The binder covers a patch of strands, loops and flanking helices on a putative URI-domain endonuclease from Bacteroidota, offering both exposed backbone and hydrophobic side chains.

Target sequence, possibly one domain of the protein: MFRPHYIYILRSQQDGTYYKGYTENYLRRLAEHNNGKSEFTSGKIPWELIYVEELPDIRSALIREKKLKKCKKEYFEWLVLQSSNVLNGNS

Starting nanobody (VHH): QVQLVESGGGLVQAGGSLRLSCAVSGRTPGIRTMGWFRQAPGKEREFVATINVIQDYTLYADSVKGRFTISRDTAKNMVFLQMNSLKIEDTALYYCAVSKRPITLPGMRADKVDYWGQGTQVTVSS

A model of the two together, with the target as the first chain:
Amino acid sequence: MFRPHYIYILRSQQDGTYYKGYTENYLRRLAEHNNGKSEFTSGKIPWELIYVEELPDIRSALIREKKLKKCKKEYFEWLVLQSSNVLNGNS
Amino acid sequence: QVQLVESGGGLVQAGGSLRLSCAVSGRTPGIRTMGWFRQAPGKEREFVATINVIQDYTLYADSVKGRFTISRDTAKNMVFLQMNSLKIEDTALYYCAVSKRPITLPGMRADKVDYWGQGTQVTVSS
């Protein structure tokens, strides 16, 4: 059974704060954040899902997540438009 | 190409209601947000309302909060603006807009819009 490995970025609609995480199911994880099930994000609900990237395995996904946590907002403004963003393939 | 066609504008007395519709046709890959702007005579185009196409989260300009409601019909690829309690200052040409970018605070920026409609006139009389 294939299990996808995603990193994702949320942006708070309260103040524009970014949150970066790892998941196997980004829509379910988004719902969990917006239902207050995560201590780090419950104070800034609602969250918009802005970026999803699929990685080949959990190790590469966690490395990517760690790198994203060091990036500035200008990088994310560019990143959301890139072909790596799974959300850009949805219409 | 993406084409946007607005409808539902018209003349209405203050306190009345109108519902604007925007039909979105053509290939729409990568569209993330839909929204409405308006432009009154002699003024710059201003943001009115926006909706995220993945989560249906919405943002409104302060001047319309509580009176206007943005919504979508995903099956028909349409976006709507329900306008209640209309005021004379709501008189404007109303534009449908779409963007490949997520919602930004305080909403959608005009310089980030990828496709515009031609507009539908809303005139509110006293």
């Amino acid at each position: 059974m294939f299990r996808p490995h995603y990193i994702y970025i949320l942006r708070s609609q309260q103040d524009g704060t970014y949150y970066k995480g790892y998941t196997e199911n980004y829509l379910r994880r988004l719902a969990e954040h917006n239902n207050g099930k995560s201590e780090f994000t419950s104070g800034k609900i609602p969250w918009e899902l802005i970026y999803v990237e699929e990685l080949p395995d959990i190790r590469s996904a966690l490395i990517r997540e760690k790198k994203l946590k060091k990036c500035k907002k200008e990088y994310f403004e560019w990143l959301v438009l890139q072909s790596s963003n799974v959300l850009n393939g949805n219409s | 190409q993406v084409q946007l066609v607005e409808s539902g504008g018209g003349l209405v007395q203050a306190g009345g209601s109108l519902r604007l519709s925007c039909a979105v046709s053509g290939r729409t890959p990568g569209i993330r947000t839909m929204g409405w702007f308006r432009q009154a005579p002699g003024k710059e185009r201003e943001f009115v309302a926006t909706i995220n196409v993945i989560q249906d989260y919405t943002l409104y300009a302060d001047s319309v909060k509580g009176r206007f409601t943005i919504s979508r019909d995903t099956a028909k690829n349409m976006v709507f603006l329900q306008m209640n309690s209309l005021k004379i200052e709501d008189t404007a040409l109303y534009y449908c807009a779409v963007s490949k970018r997520p919602i930004t605070l305080p909403g959608m920026r005009a310089d980030k819009v990828d496709y515009w409609g031609q507009g539908t006139q809303v005139t509110v009389s006293s």

All structures and binding outcomes here are computed, not measured. Numbering runs sequentially along each chain, not by an antibody scheme. Each trial makes substitutions in the incumbent, the best binder so far.

## Trial 1: CDR2 and CDR3

The substitutions are Tyr57 to Phe, Lys100 to Arg and Thr104 to Pro. Tyr57 rests on target Gln13 and Pro46 and hydrogen-bonds to Asn34; Lys100 and Thr104 graze target Leu81 and Arg11, respectively. Predicted binding goes up, and all three carry forward. Phe57 gives up the hydroxyl bond but adds packing against target Trp47 and Glu48, Arg100 settles onto target Leu81, and Pro104 stays peripheral. Closer packing may explain the gain, but no substitution is isolated.

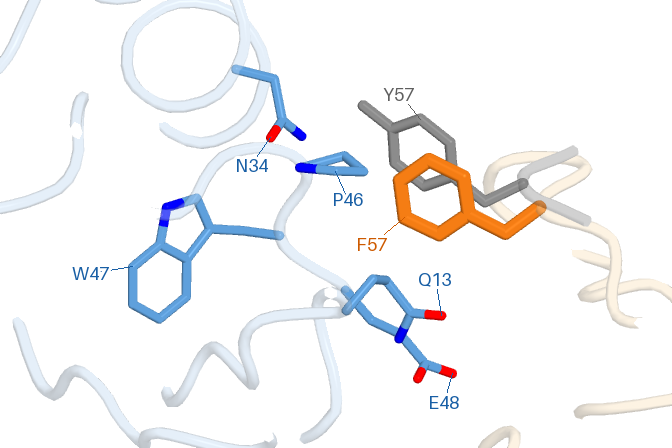
Tyr57 to Phe near target Asn34, Pro46 and Trp47, with the old side chain gray, the new orange and target residues blue. Dashes in these pictures mark polar contacts in a single prediction; the discussion ignores those that don't recur across predictions.

## Trial 2: Positions 103 and 105

Ile103 to Gln and Leu105 to Pro alter CDR3, where Ile103 makes backbone hydrogen bonds with target Arg11 and Glu48, and Leu105 meets target Gln13 and Asp15. The predicted binding outlook is positive, and both are kept. Gln103 bonds to target Gln13 and Glu48, while Pro105 lies against target Gln13 and Gly16. A stiffer, more polar segment may suit this polar target loop.

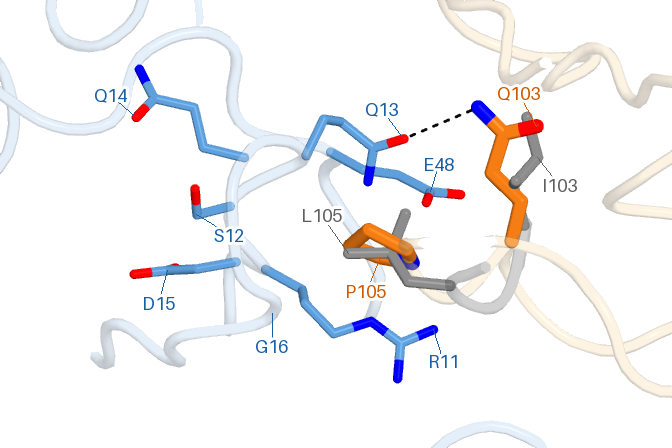
Leu105 to Pro and Ile103 to Gln beside target Arg11 through Gly16 and Glu48.

## Trial 3: The CDR3 prolines

This trial combines Pro102 to Leu, Pro104 to Tyr and Pro105 to Gln. Pro102 sits on target Ile50 and Val80, its backbone bonded to Arg11; Pro104 skims target Arg11, and Pro105 meets target Gln13 and Gly16. The variant is predicted to associate far less readily than the incumbent. No reliable pose emerges, perhaps because losing three prolines loosens CDR3.

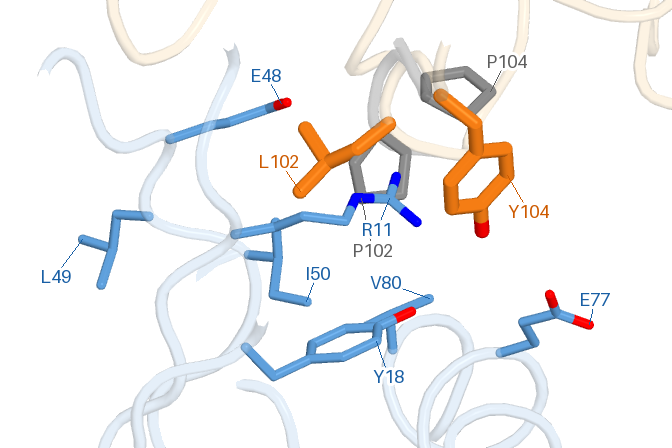
Pro102 to Leu and Pro104 to Tyr, overlaid on the earlier pose near target Arg11, Ile50 and Val80.

## Trial 4: Positions 28 and 59

Thr28 to Ser in CDR1 and Leu59 to Arg in CDR2 change residues that only brush target Ser91 and Gln13, respectively. Predicted binding falls. Arg59 hydrogen-bonds to target Gln13, but Gln103 loses its backbone bond to target Glu48 and Pro105 leaves target Gly16, suggesting that the newcomer disturbs CDR3.

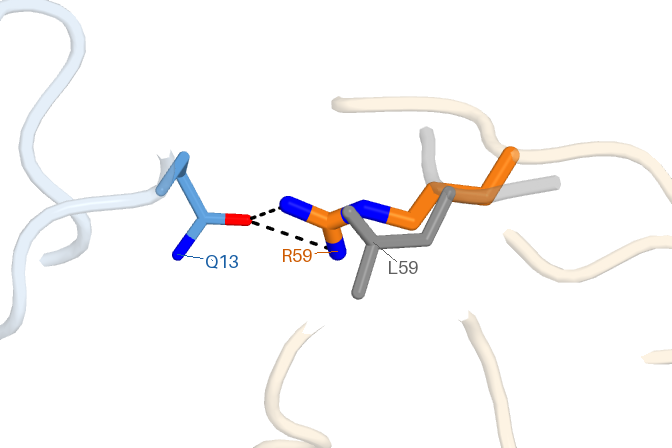
Leu59 to Arg beside target Gln13.

## Trial 5: Position 33

Thr33 to Arg lengthens a CDR1 residue that has no consistent target partner. The computed binding outlook is negative. Arg33 gains a salt bridge to target Glu48 and a hydrogen bond to Gln13, yet Asn52 loses packing against target Glu48, and Phe57 against target Pro46 and Trp47. The lost packing apparently outweighs the new polar bonds.

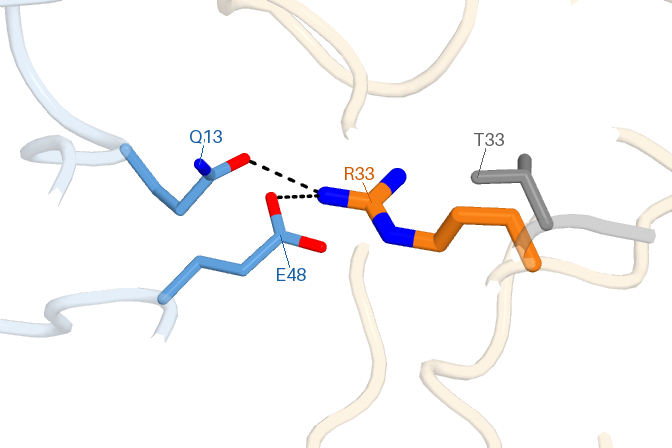
Thr33 to Arg with target Gln13 and Glu48.

## Trial 6: Positions 53, 57 and 99

Val53 to Ala, Phe57 to Tyr and Ser99 to Ala come together. Only Phe57 steadily touches the target, at Pro46, Trp47 and Glu48. Association is predicted to be much weaker, with no dependable pose. Tyr57 is compatible with the starting pose, so the alanines may contribute by altering loop support.

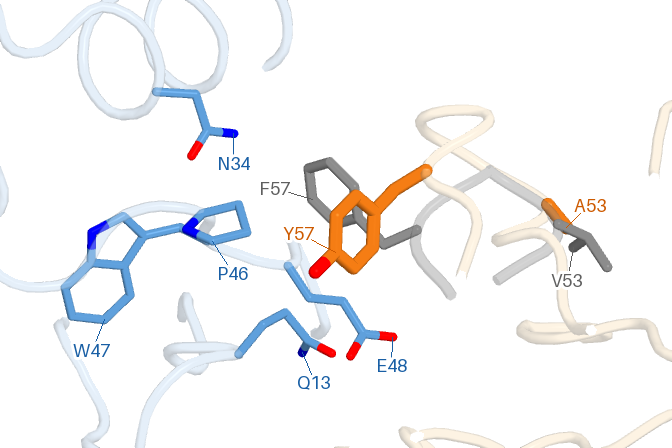
Phe57 to Tyr and Val53 to Ala, with target Asn34, Pro46 and Trp47.

## Trial 7: Positions 57, 101 and 102

The substitutions are Phe57 to Leu, Arg101 to Ile and Pro102 to Leu. Phe57 covers target Pro46 through Glu48, Arg101 touches target Leu81 and bonds to the Glu77 backbone, and Pro102 engages target Arg11, Ile50 and Val80. Predicted binding drops sharply. The binder shifts, bringing Ile101 and Leu102 to target Asn88, while Leu57 meets target Gln13 and Glu48. These contacts seem poor replacements for the originals.

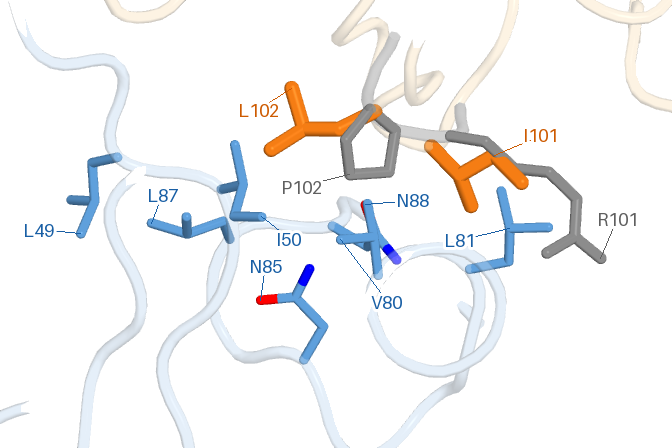
Pro102 to Leu and Arg101 to Ile near target Ile50, Leu81 and Asn88, with the old binder overlaid on the new pose.

## Trial 8: Position 34

Met34 to Leu changes a CDR1 residue without lasting target contact. The modelled binding outlook is positive, and this variant becomes the incumbent. Leu34 also stays off the target, so contacts do not explain the gain. This position usually faces the nanobody core, where leucine might steady CDR1.

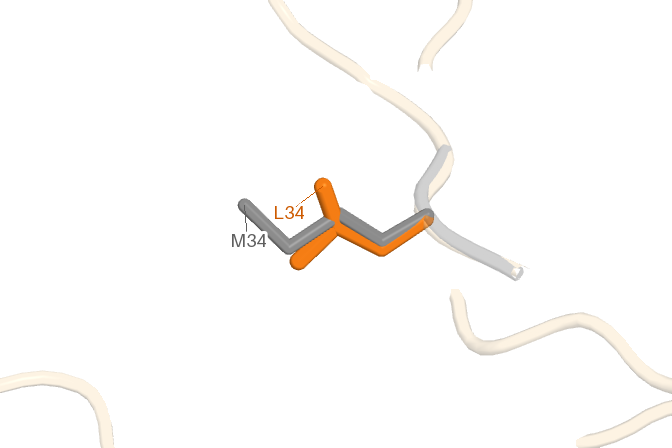
Met34 to Leu, with no target residue near enough to draw.

## Trial 9: Positions 30 and 102

Gly30 to Leu accompanies Pro102 to Asp. Gly30, in CDR1, grazes target Asn88 and Ser91, while Pro102 rests on target Ile50 and Val80. The variant is expected to associate far less readily and cannot be placed reliably. A carboxylate against hydrophobic side chains is a plausible cause.

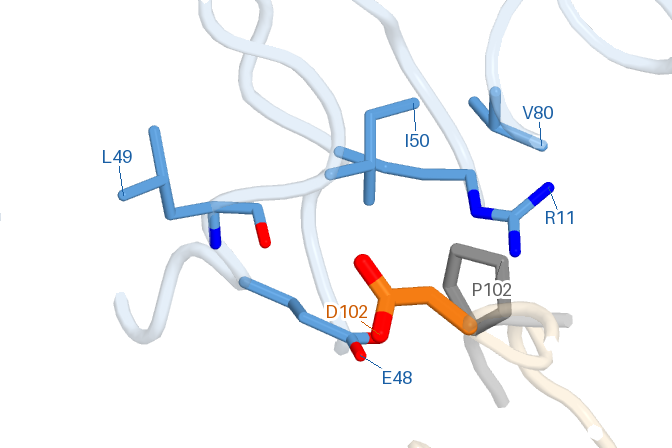
Pro102 to Asp, overlaid on the earlier pose near target Arg11, Ile50 and Val80.

## Trial 10: Position 30

Gly30 to Ser adds a small side chain beside target Asn88 and Ser91. Predicted binding is about flat, and the incumbent stays. Ser30 touches target Asn88 and bonds to its backbone, but binder Gln55 loses packing against target Glu48, possibly cancelling the benefit.

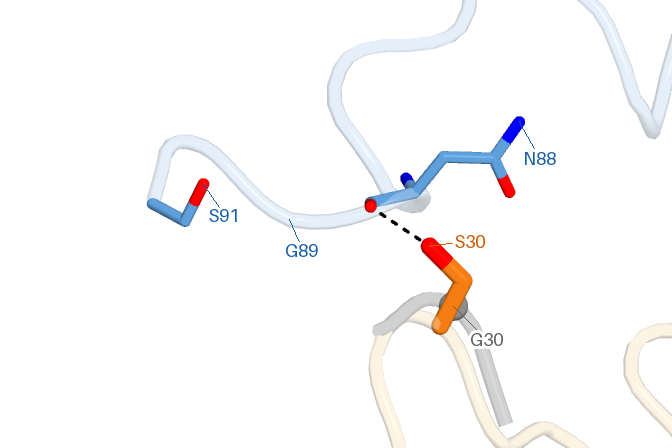
Gly30 to Ser beside target Asn88, Gly89 and Ser91.

## Trial 11: Position 105

Pro105 to Leu restores the starting residue where proline now spans target Gln13 through Gly16. The predicted binding outlook is strongly negative. Leu105 reaches only target Gln13 and Asp15, and backbone bonds vanish from Pro102 to target Arg11 and from Gln103 to target Gln13. This lone substitution suggests that Pro105 both fits the target loop and aligns its own neighbours.

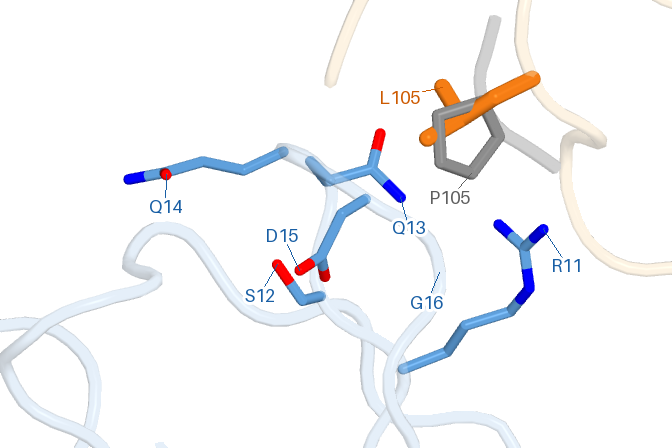
Pro105 to Leu against target Arg11 through Gly16.

## Trial 12: Positions 32, 55 and 100

Arg32 to Tyr, Gln55 to Val and Arg100 to Trp span all three CDRs. Arg32 forms a salt bridge with target Glu48 and bonds to the Leu49 and Ile50 backbone. Gln55 bonds to the backbone of target Trp47 and Leu49, and Arg100 leans on target Leu81. Modelled association is far poorer, with no trustworthy pose. Losing polar partners for the target strand is a likely reason.

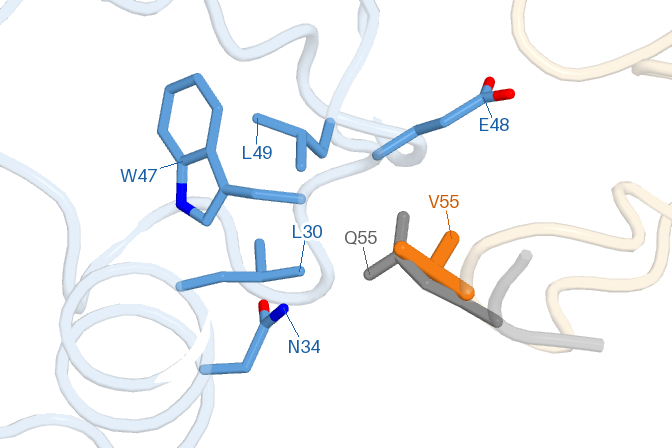
Gln55 to Val, overlaid on the earlier pose near target Leu30, Trp47 and Leu49.

## Trial 13: Positions 52, 57 and 102

This trial makes Asn52 to Gln, Phe57 to Asn and Pro102 to Asp. Asn52 hydrogen-bonds to target Glu48, Phe57 covers target Pro46 and Glu48, and Pro102 covers target Ile50 and Val80. Predicted binding is far down, and the placement is uncertain. Turning two nonpolar contacts polar may be responsible.

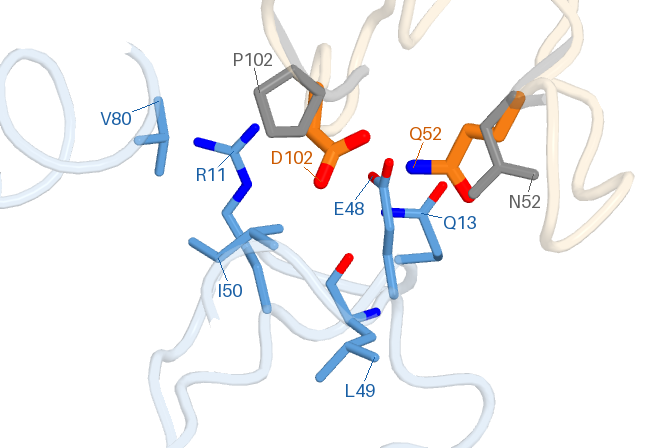
Pro102 to Asp and Asn52 to Gln, overlaid on the earlier pose near target Glu48, Ile50 and Val80.

## Trial 14: Positions 31, 54 and 103

Ile31 to Arg, Ile54 to Glu and Gln103 to Lys each add a charge. Ile31 has no regular target partner, Ile54 touches target Leu87, and Gln103 bonds to target Gln13 and Glu48. The computed binding outlook is strongly negative, without a credible pose. Glutamate probably suits target Leu87 poorly, though any of the three could contribute.

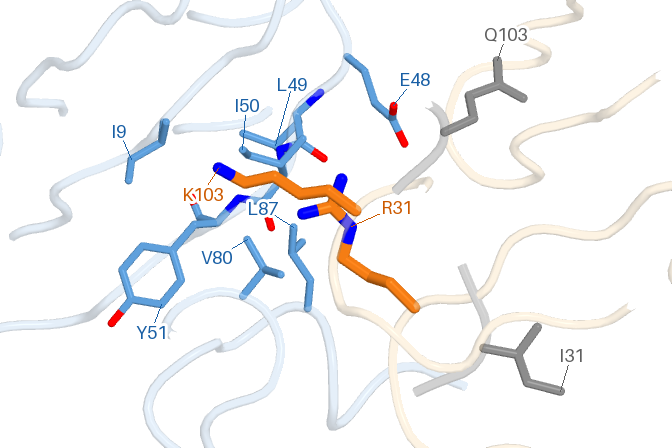
Gln103 to Lys and Ile31 to Arg, overlaid on the earlier pose near target Glu48, Ile50 and Leu87.

## Trial 15: Positions 30, 102 and 103

Gly30 to Asn joins Pro102 to Ala and Gln103 to Ile. Gly30 skims target Asn88, Pro102 meets target Ile50 and Val80, and Gln103 bonds to target Gln13 and Glu48. The variant is predicted to associate much less readily, and its pose is unresolved. Since the starting design accommodates Ile103, loss of the proline ring is a stronger suspect.

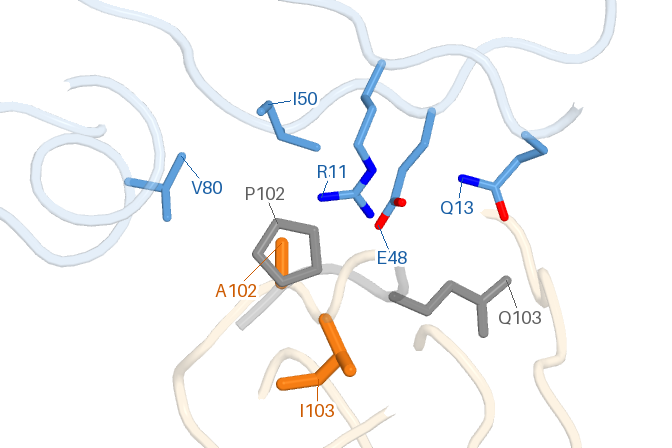
Pro102 to Ala and Gln103 to Ile with target Gln13, Ile50 and Val80.

## Trial 16: Lysine at 102

Pro102 to Lys alone replaces the residue touching target Arg11, Ile50 and Val80. Predicted binding falls steeply, leaving no reliable pose. Lysine probably frees the backbone while putting positive charge near hydrophobic surface and target Arg11.

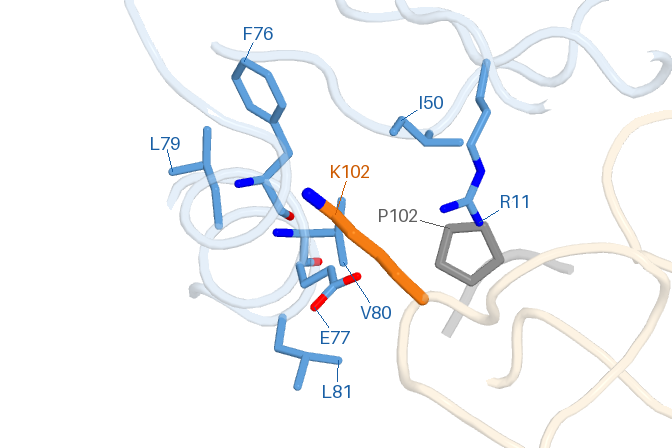
Pro102 to Lys, overlaid on the earlier pose near target Arg11, Ile50 and Val80.

## Trial 17: Glutamine at 102 and 105

Pro102 to Gln and Pro105 to Gln replace the rings lying on target Ile50 and Val80 and on target Gln13 through Gly16. The predicted binding outlook is strongly negative. The binder moves: Gln102 keeps its packing but bonds to target Glu48 and Asn88, Gln105 meets target Glu77, and Arg32 loses its strand bonds. The prolines appear to hold the wider interface in register.

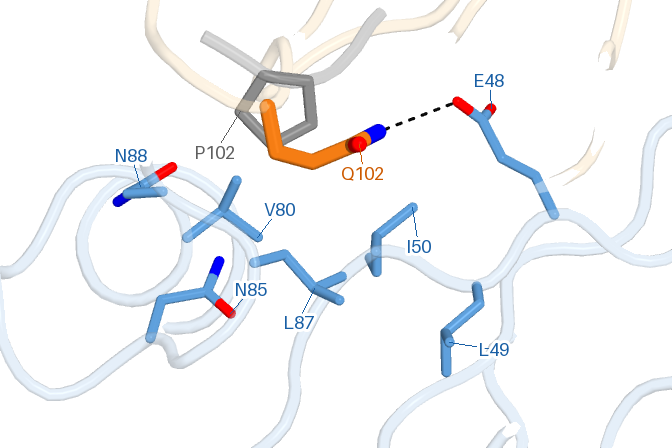
Pro102 to Gln near target Glu48, Ile50 and Asn88, with the old binder overlaid on the new pose.

## Trial 18: Methionine at 102

Pro102 to Met puts a flexible hydrophobic residue where proline engages target Arg11, Ile50 and Val80. The variant is predicted to associate less readily. In a shifted pose, Met102 contacts target Leu87 and Asn88, and Arg32 leaves the target strand for the same region. Hydrophobicity alone seems unable to replace proline's shape.

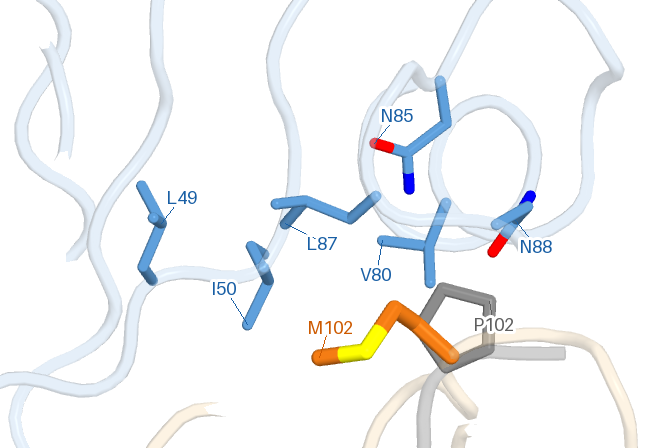
Pro102 to Met near target Ile50, Leu87 and Asn88, with the old binder overlaid on the new pose.

## What the predictions favor

The best design is the incumbent from trial 8, predicted to bind far better than the start, with a confidently modelled interface. Its new residues are Leu34, Phe57, Arg100, Gln103, Pro104 and Pro105.

Final sequence: QVQLVESGGGLVQAGGSLRLSCAVSGRTPGIRTLGWFRQAPGKEREFVATINVIQDFTLYADSVKGRFTISRDTAKNMVFLQMNSLKIEDTALYYCAVSRRPQPPPGMRADKVDYWGQGTQVTVSS

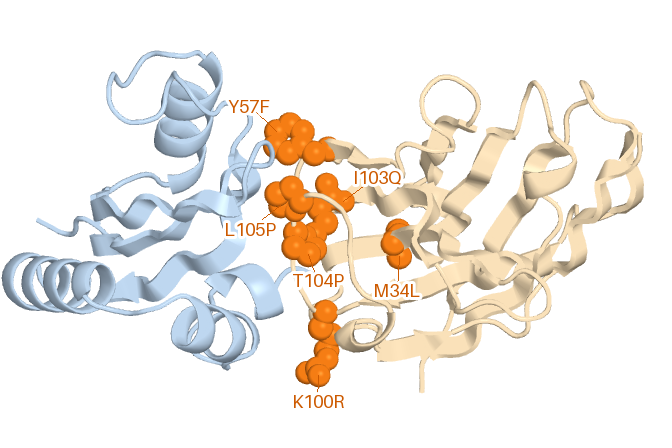
The final complex, with the target pale blue, the binder pale orange and side chains that differ from the start as orange spheres.

The predictions favor a proline-shaped CDR3, with Pro102 on target Ile50 and Val80 and Pro105 on the target loop from Gln13 to Gly16. Single substitutions support both, as well as binder Leu34 away from the interface.

They also favor polar partners for the target strand from Trp47 to Ile50, supplied by binder Arg32, Asn52, Gln55 and Gln103. Around these, aromatic Phe57 covers target Pro46, aliphatic Ile54 meets target Leu87, and the long side chains of Arg100 and Arg101 lie on target Leu81. These preferences rest on contacts and combined substitutions, so they are less certain.

The predictions argue against replacing Pro102 or Pro105, removing the strand's hydrogen-bond partners, or adding arginine at binder position 33 and possibly 59, where new bonds come at the expense of existing contacts.